# Fitting a minibinder to a HEPN domain

How can a small helical protein cover exposed aromatic rings while also accommodating the charges around them? That is the problem on this HEPN domain-containing protein from Eubacteriales, where the site spans helices and a loop that mixes phenylalanines with acidic residues.

Target sequence: MLNENRISLARYRLAAAKENYEVTELLLNESKYKDAVNRAYYCIFNSMRAVLALEAVDFKKHSAVISYFRQNYIKTGIFETENSNIIGSAFFIRNQSDYEDFFVVSKEDAAIQCTNAKRFHTAVETFLHKYLVT

Starting binder, 79 residues: SVVEEAIEFIEDFLEERGDELDPNMVNMLRMLLRNFRRIKERPDAREAAERMLEQLREAFPDNEQLQEVIEELLRIVNQ

The predicted pose of the binder on its target:
Amino acid sequence: MLNENRISLARYRLAAAKENYEVTELLLNESKYKDAVNRAYYCIFNSMRAVLALEAVDFKKHSAVISYFRQNYIKTGIFETENSNIIGSAFFIRNQSDYEDFFVVSKEDAAIQCTNAKRFHTAVETFLHKYLVT
Amino acid sequence: SVVEEAIEFIEDFLEERGDELDPNMVNMLRMLLRNFRRIKERPDAREAAERMLEQLREAFPDNEQLQEVIEELLRIVNQ
């Protein structure tokens, strides 16, 4: 049986992910596309970490969180395979946007990432529902 | 330049096979094309393109179709 600390951490991270999504929408509406894709990524990232909280698993590197989630929650069939592409695109775009001075994020890029973040967060929220309402 | 060759490859690939691709893959290739066009005149264009392609490869380890395109692009920029 899951302990209360794991459940509380999962709930906290899921709420943090939702807040990042809400900021994504605000930034998209303000034509702040680089900032929007950054927040969309953190929505996705914190959603993954919310799931990992149930196992009390955490990693310092973002790539390790992603790899673990893919192996244990996507390749296993718990989440649909398209979620792996959603994670990959968000991670790639955020990294390019943060570290490459030439990289430009279009309105279309940001809108797609916003939609993807909502899809991913909703899928995680649905999965976690049975654990978080006890 | 090798970056211009990579641009031509992406353009041809999208024209010839774009209808066969998942929409997210098309969007990623269009993004790559746009960024290669922006960097092609930089003195570090080859290294920047290689770095971007390597990061794209790492981001999608299980997308075989995208991996095939990335490997060909890496061959072009490293020739």

All structures and binding outcomes here are computational estimates, and none has been measured. Each mutant is built on and compared with the reference, the best design so far, which is initially the starting binder.

## Arg51Gln/Ala59Phe/Asn63Ile

Binder Arg51 forms a salt bridge with target Glu100, Ala59 touches target Arg70 and Gly88, and Asn63 hydrogen-bonds to target Asn85. Do these replacements reduce predicted affinity?

Result: Yes, it seems to fall sharply. Phe59 reaches target Phe91, Phe92 and Asn95, but Gln51 loses the salt bridge and Ile63 the hydrogen bond. The added packing apparently cannot offset the losses.

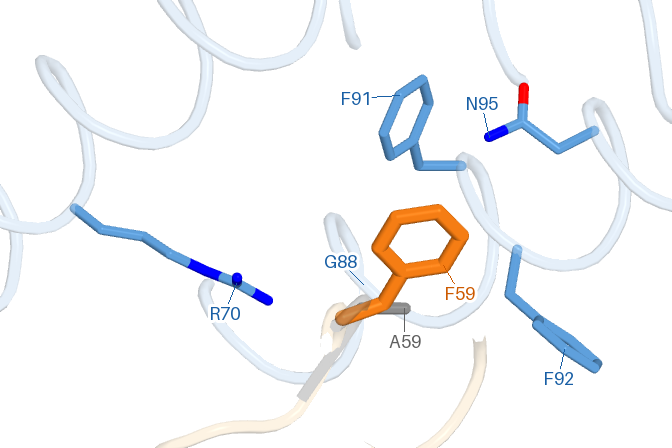
Ala59Phe near target Arg70, Phe91, Phe92 and Asn95, with the old side chain gray, the new one orange and target residues blue. Here and below, any dashes link polar atoms that lie close in one sampled model; the text follows the consensus of the predictions, so the two can differ.

## Asp62Tyr

Binder Asp62, in a loop, pairs with target Lys75. With tyrosine there, would the binder be expected to hold more firmly?

Result: No, about as firmly as before. Tyr62 lies against target Arg70 and hydrogen-bonds to Gln71, probably an even trade. The reference stands.

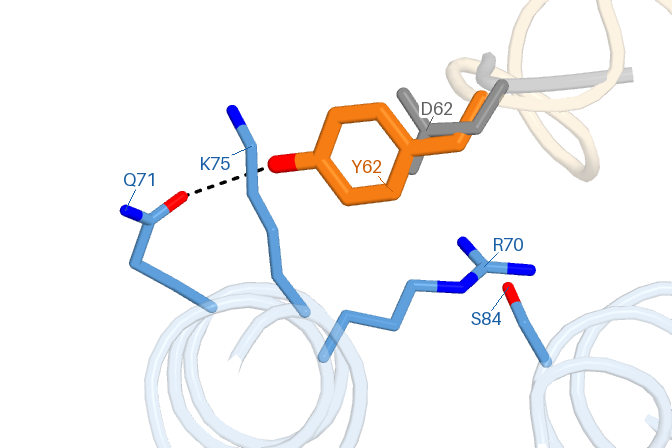
Asp62Tyr near target Arg70, Gln71 and Lys75.

## Phe60Met

Binder Phe60, in the same loop, rests on target Asn85, Gly88 and Ser89. In what direction, if any, does methionine move predicted binding?

Result: Upward, and this mutant becomes the reference. Met60 keeps those partners, while binder Asp62 and Arg34 gain hydrogen bonds to target Ser84 and Ser106, respectively. A flexible chain may fit these small residues better than a rigid ring.

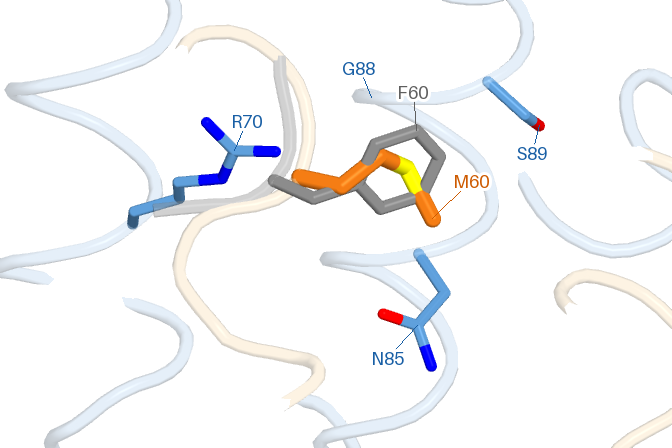
Phe60Met near target Asn85, Gly88 and Ser89.

## Arg42Tyr/Arg51Gln/Asp62Asn

Binder Arg42 and Arg51 pair with target Asp101 and Glu100, respectively, and Asp62 bonds to target Ser84. What consequence do these replacements have for modelled binding?

Result: It weakens. Asn62 keeps the Ser84 bond and Tyr42 meets target Phe102, but both salt bridges disappear, which is the likeliest cost.

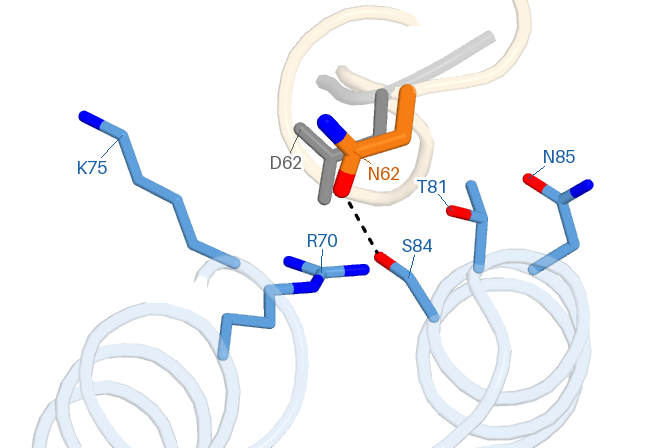
Asp62Asn near target Thr81, Ser84 and Asn85.

## Met52Leu

Binder Met52, on helix 3, touches target Phe92, Gln96, Phe102 and Phe103. Does leucine reduce predicted affinity?

Result: No, it seems steady, and the reference is kept. Leu52 gives up only Phe103, so a branched aliphatic chain appears adequate here.

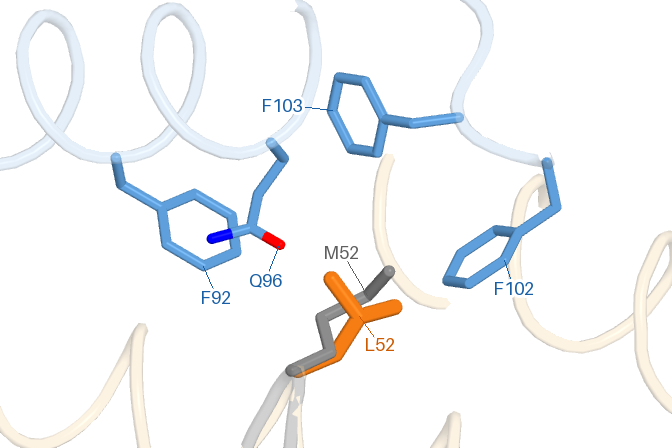
Met52Leu near target Phe92, Gln96, Phe102 and Phe103.

## Asn24Arg

Binder Asn24, on helix 2, hydrogen-bonds to target Glu82 and Asn116. Would arginine give a firmer predicted hold?

Result: No, much the same, so Asn24 stays. Arg24 keeps the Asn116 bond and forms a salt bridge with Glu82, but repulsion from nearby target Arg119 may cancel the benefit.

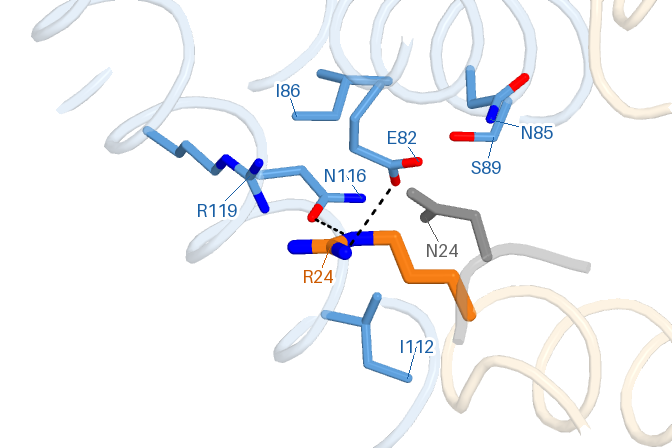
Asn24Arg near target Glu82, Asn116 and Arg119.

## Arg51Gln/Leu56Phe/Asp62Gln

Binder Arg51 pairs with target Glu100, Leu56 sits against target Phe92, and Asp62 bonds to target Ser84. Which way, if any, do these replacements move computed binding?

Result: Steeply downward. Gln62 keeps Ser84 and Phe56 keeps Phe92, but Gln51 has no lasting partner, and binder Ile39 and Met52 leave target Phe102. Lost charge and extra bulk may both contribute.

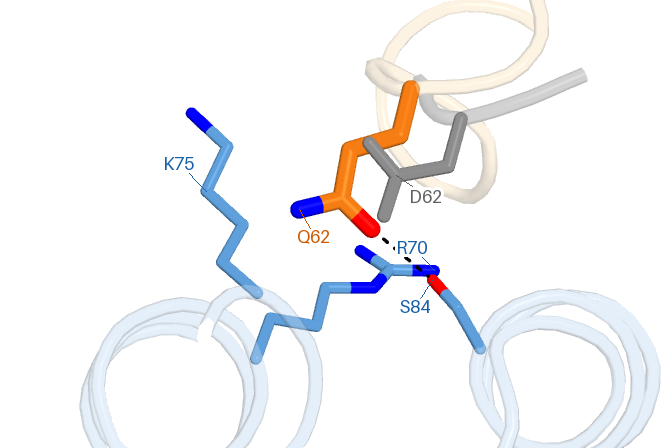
Asp62Gln near target Arg70, Lys75 and Ser84.

## Asn27Tyr/Met60Asn/Asn63His

Binder Asn27 touches target Ile112, Met60 covers target Asn85, Gly88 and Ser89, and Asn63 grazes Asn85. What do these replacements do to predicted binding?

Result: It becomes much weaker. Tyr27 adds target Ile93 and Asp109, and His63 still grazes Asn85, but Asn60 retains only Gly88. Poorer coverage by this shorter, polar residue is one plausible cause.

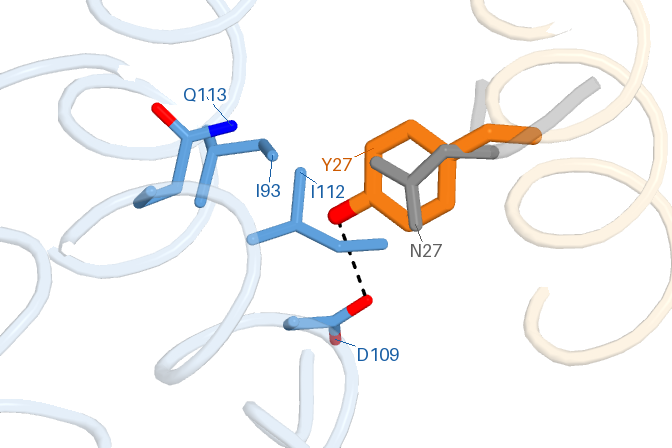
Asn27Tyr near target Ile93, Asp109 and Ile112.

## Pro61Trp

Binder Pro61 leans from its loop onto target Arg70. Does tryptophan lower predicted affinity?

Result: Yes, it seems to decrease. Trp61 touches both Arg70 and target Lys75, yet binder Met60 loses target Ser89 and Arg42 loses target Asp101. Proline's constrained backbone may be what positions the loop.

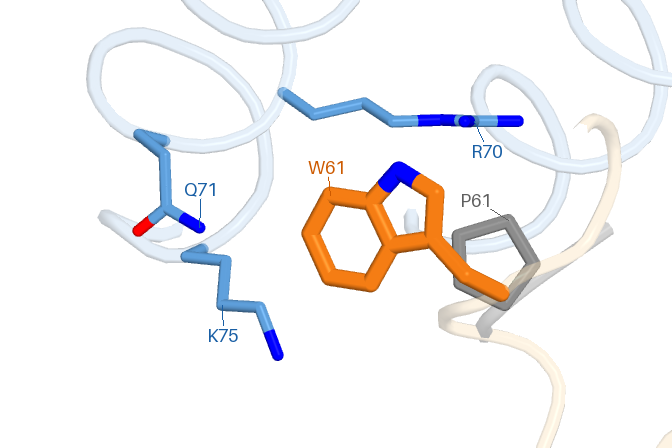
Pro61Trp near target Arg70, Gln71 and Lys75.

## Met28His

Binder Met28, on helix 2, contacts target Ser89, Phe92 and Ile93. With histidine instead, would the modelled binder hold more firmly?

Result: No, about as firmly, and Met28 stays. His28 hydrogen-bonds to Ser89, perhaps making up for the lost hydrophobic contacts.

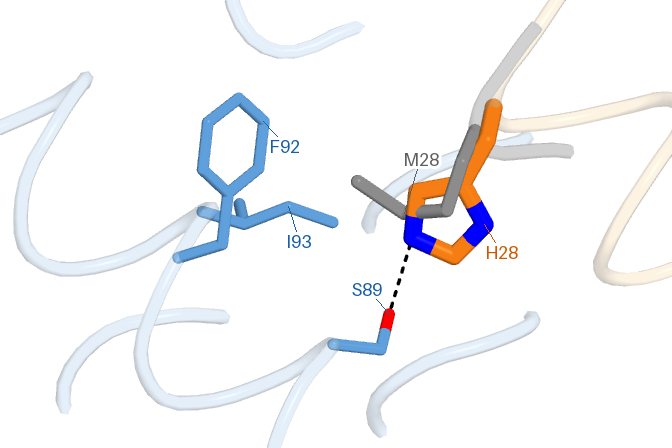
Met28His near target Ser89, Phe92 and Ile93.

## Asn27Trp/Arg34Asn/Met60Tyr

Binder Asn27 touches target Ile112, Arg34 engages target Ser106 and Asp109, and Met60 covers the target surface around Gly88. Where do these replacements take predicted binding?

Result: Far downward. Trp27 adds target Ile93 and Asp109, and Tyr60 bonds to the target backbone, but Asn34 loses both partners. The missing salt bridge and the added bulk are both suspects.

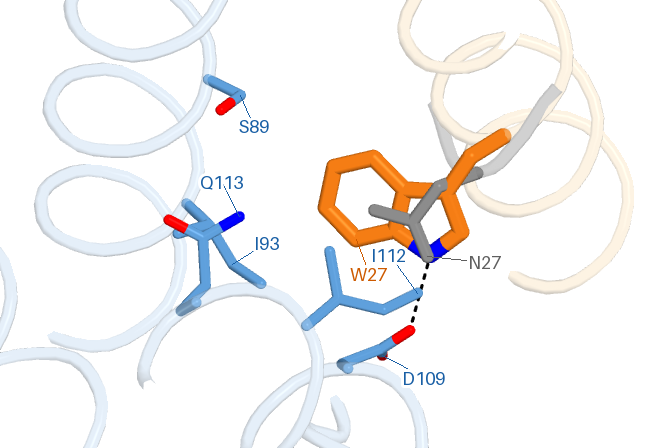
Asn27Trp near target Ile93, Asp109 and Ile112.

## Leu56Tyr

Binder Leu56, on helix 3, lies against target Phe92. What consequence does tyrosine have for computed binding?

Result: It becomes much weaker. Tyr56 still meets Phe92, but binder Met31 loses target Phe103 and Ile39 loses target Phe102. The larger ring probably disturbs the surrounding fit.

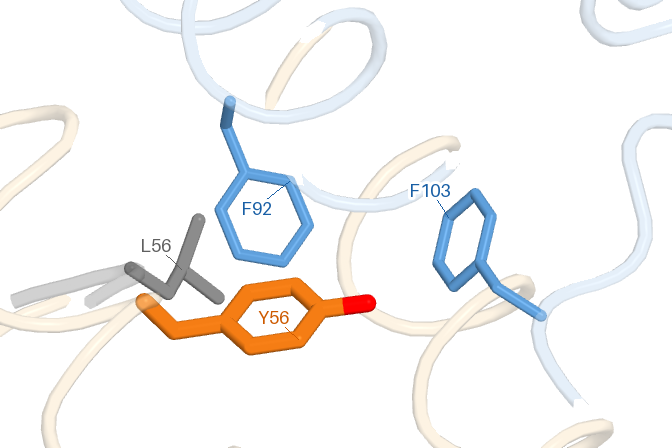
Leu56Tyr near target Phe92 and Phe103.

## Asn35Ile/Arg51Asn/Asp62Leu

Binder Asn35 touches target Phe102 and Phe103, Arg51 pairs with target Glu100, and Asp62 bonds to target Ser84. Do these replacements reduce predicted affinity?

Result: Yes, it seems to drop. Leu62 spreads over target Arg70, Lys75 and Ser84, but Ile35 loses Phe102, Asn51 loses Glu100, and binder Arg42 loses target Asp101. A looser hold on the target's loop may be responsible.

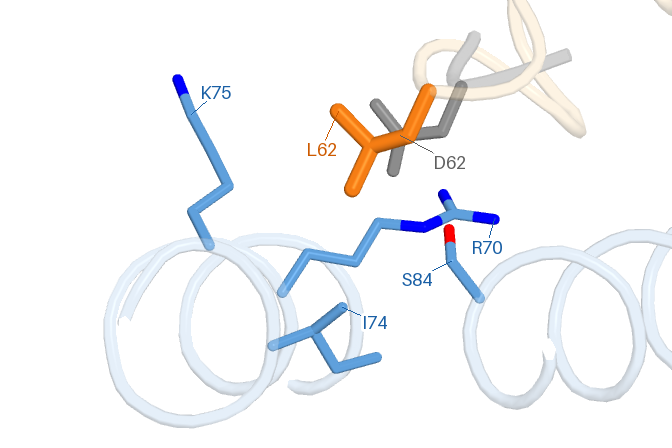
Asp62Leu near target Arg70, Lys75 and Ser84.

## Pro23Glu/Ala48Lys/Asn63His

Binder Pro23 has no lasting target contact, Ala48 brushes target Phe102, and Asn63 grazes target Asn85. With these replacements, would the binder be expected to hold more firmly?

Result: Yes, more firmly, and this mutant becomes the reference. Glu23 meets target Ile112, His63 settles on Asn85, and Lys48 lies along Phe102 while pairing with target Glu100. Lysine's hydrocarbon stem and charged tip suit that loop, although no single replacement can be credited.

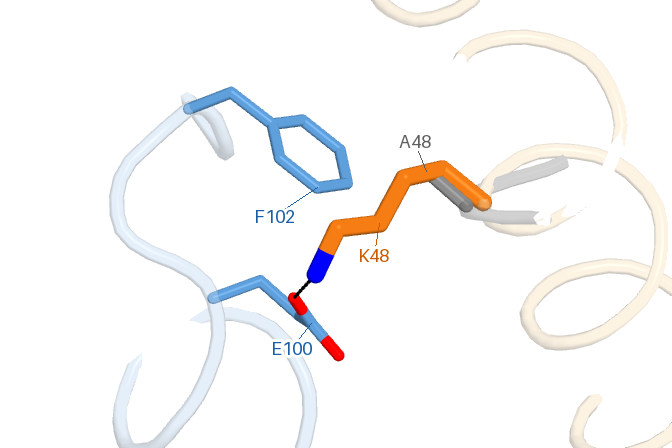
Ala48Lys near target Glu100 and Phe102.

## Asn27Arg/Leu56Lys/Ala59Leu

Binder Asn27 contacts target Asp109 and Ile112, Leu56 meets target Phe92, and Ala59 touches target Arg70 and Gly88. In what direction, if any, do these replacements move predicted binding?

Result: Sharply downward. The binder cannot be placed reliably, so its new contacts are unknown. Burying a charge beside Phe92 or crowding Gly88 could be the trouble.

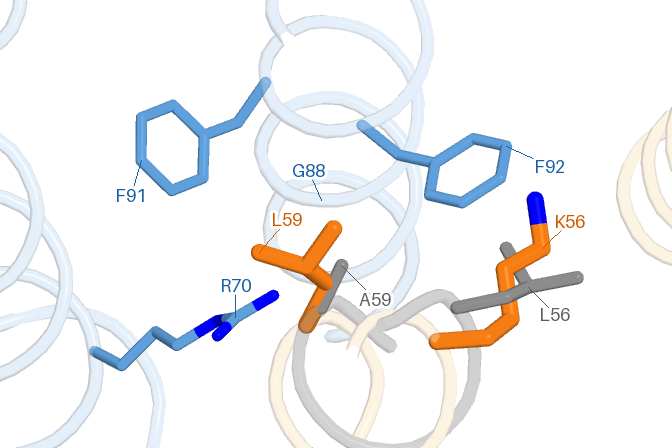
Ala59Leu and Leu56Lys with target Arg70, Gly88, Phe91 and Phe92.

## Lys48Asn/Met52Phe/Asp62Glu

Binder Lys48 engages target Glu100 and Phe102, Met52 touches target Phe92, Gln96 and Phe102, and Asp62 bonds to target Ser84. How do these replacements affect modelled binding?

Result: It weakens. Glu62 keeps the Ser84 bond, but Asn48 only brushes Glu100, Phe52 trades Phe102 for target Phe103, and binder Arg42 loses target Asp101. The lost salt bridges probably contribute.

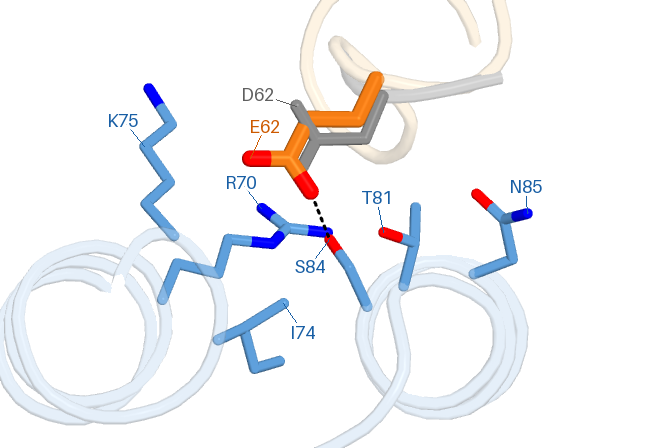
Asp62Glu near target Arg70, Lys75 and Ser84.

## Arg42Glu/Arg51Ile/Leu56Glu

Binder Arg42 and Arg51 pair with target Asp101 and Glu100, and Leu56 covers target Phe92. Do these replacements lower predicted affinity?

Result: Yes, it seems to plunge. Both salt bridges vanish, along with that of binder Lys48, and Glu56 puts a carboxylate against Phe92. Negative charge likely suits neither the acidic loop nor the ring.

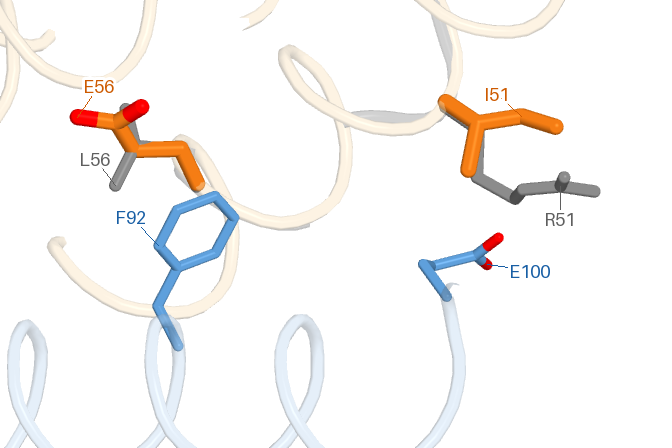
Leu56Glu and Arg51Ile near target Phe92 and Glu100.

## Pro61Ala

Binder Pro61 rests on target Arg70. Would alanine give a firmer predicted hold?

Result: No, a less firm one. Ala61 has no lasting target contact, and several polar links from binder helix 2 disappear. Since a larger and a smaller residue both do worse, proline's shape probably matters.

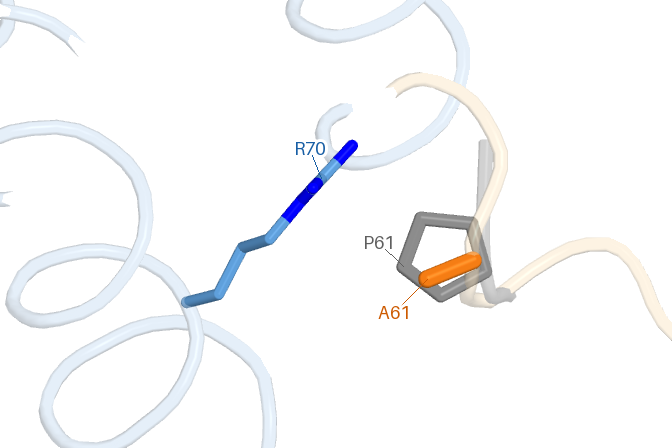
Pro61Ala near target Arg70.

## The best design

The last reference carries Pro23Glu/Ala48Lys/Phe60Met/Asn63His. It is predicted to bind far better than the starting binder, with a confidently modelled interface.

Final sequence: SVVEEAIEFIEDFLEERGDELDENMVNMLRMLLRNFRRIKERPDAREKAERMLEQLREAMPDHEQLQEVIEELLRIVNQ

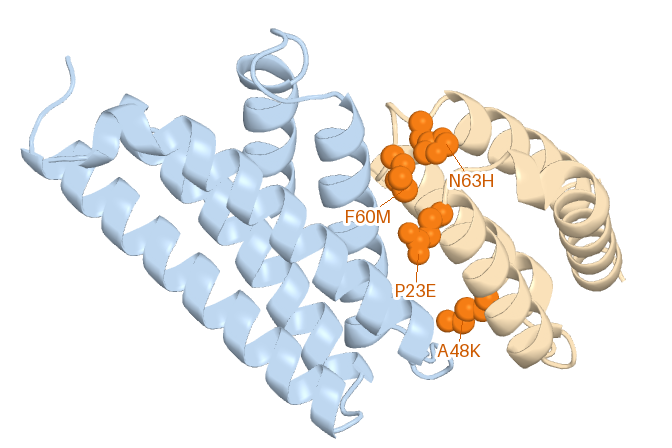
The final complex, with the target pale blue, the binder pale orange and side chains that differ from the start as orange spheres.

## What this target wants

The predictions favor moderately sized hydrophobic side chains over target Phe92, Ile93, Phe102 and Phe103, supplied by binder Met31, Ile39, Leu56 and methionine or leucine at 52. Binder position 56 appears especially strict: tyrosine alone is very costly, and mutants with phenylalanine or a charge there also fare badly.

Around that patch, the models favor long, positive side chains. Binder Arg42, Lys48 and Arg51 meet target Glu100 and Asp101, while Arg30 and Arg34 meet target Glu108 and Asp109. Every mutant lacking Arg51 does worse, though each carries other replacements too.

In the binder's loop, the predictions favor methionine at 60 and proline at 61, following a small Ala59. Binder positions 24, 28 and 62 each tolerate an alternative without gain. They argue against removing the positive charges or adding bulk just to gain contacts, with the evidence against bulk at binder positions 27 and 59 coming only from combined replacements.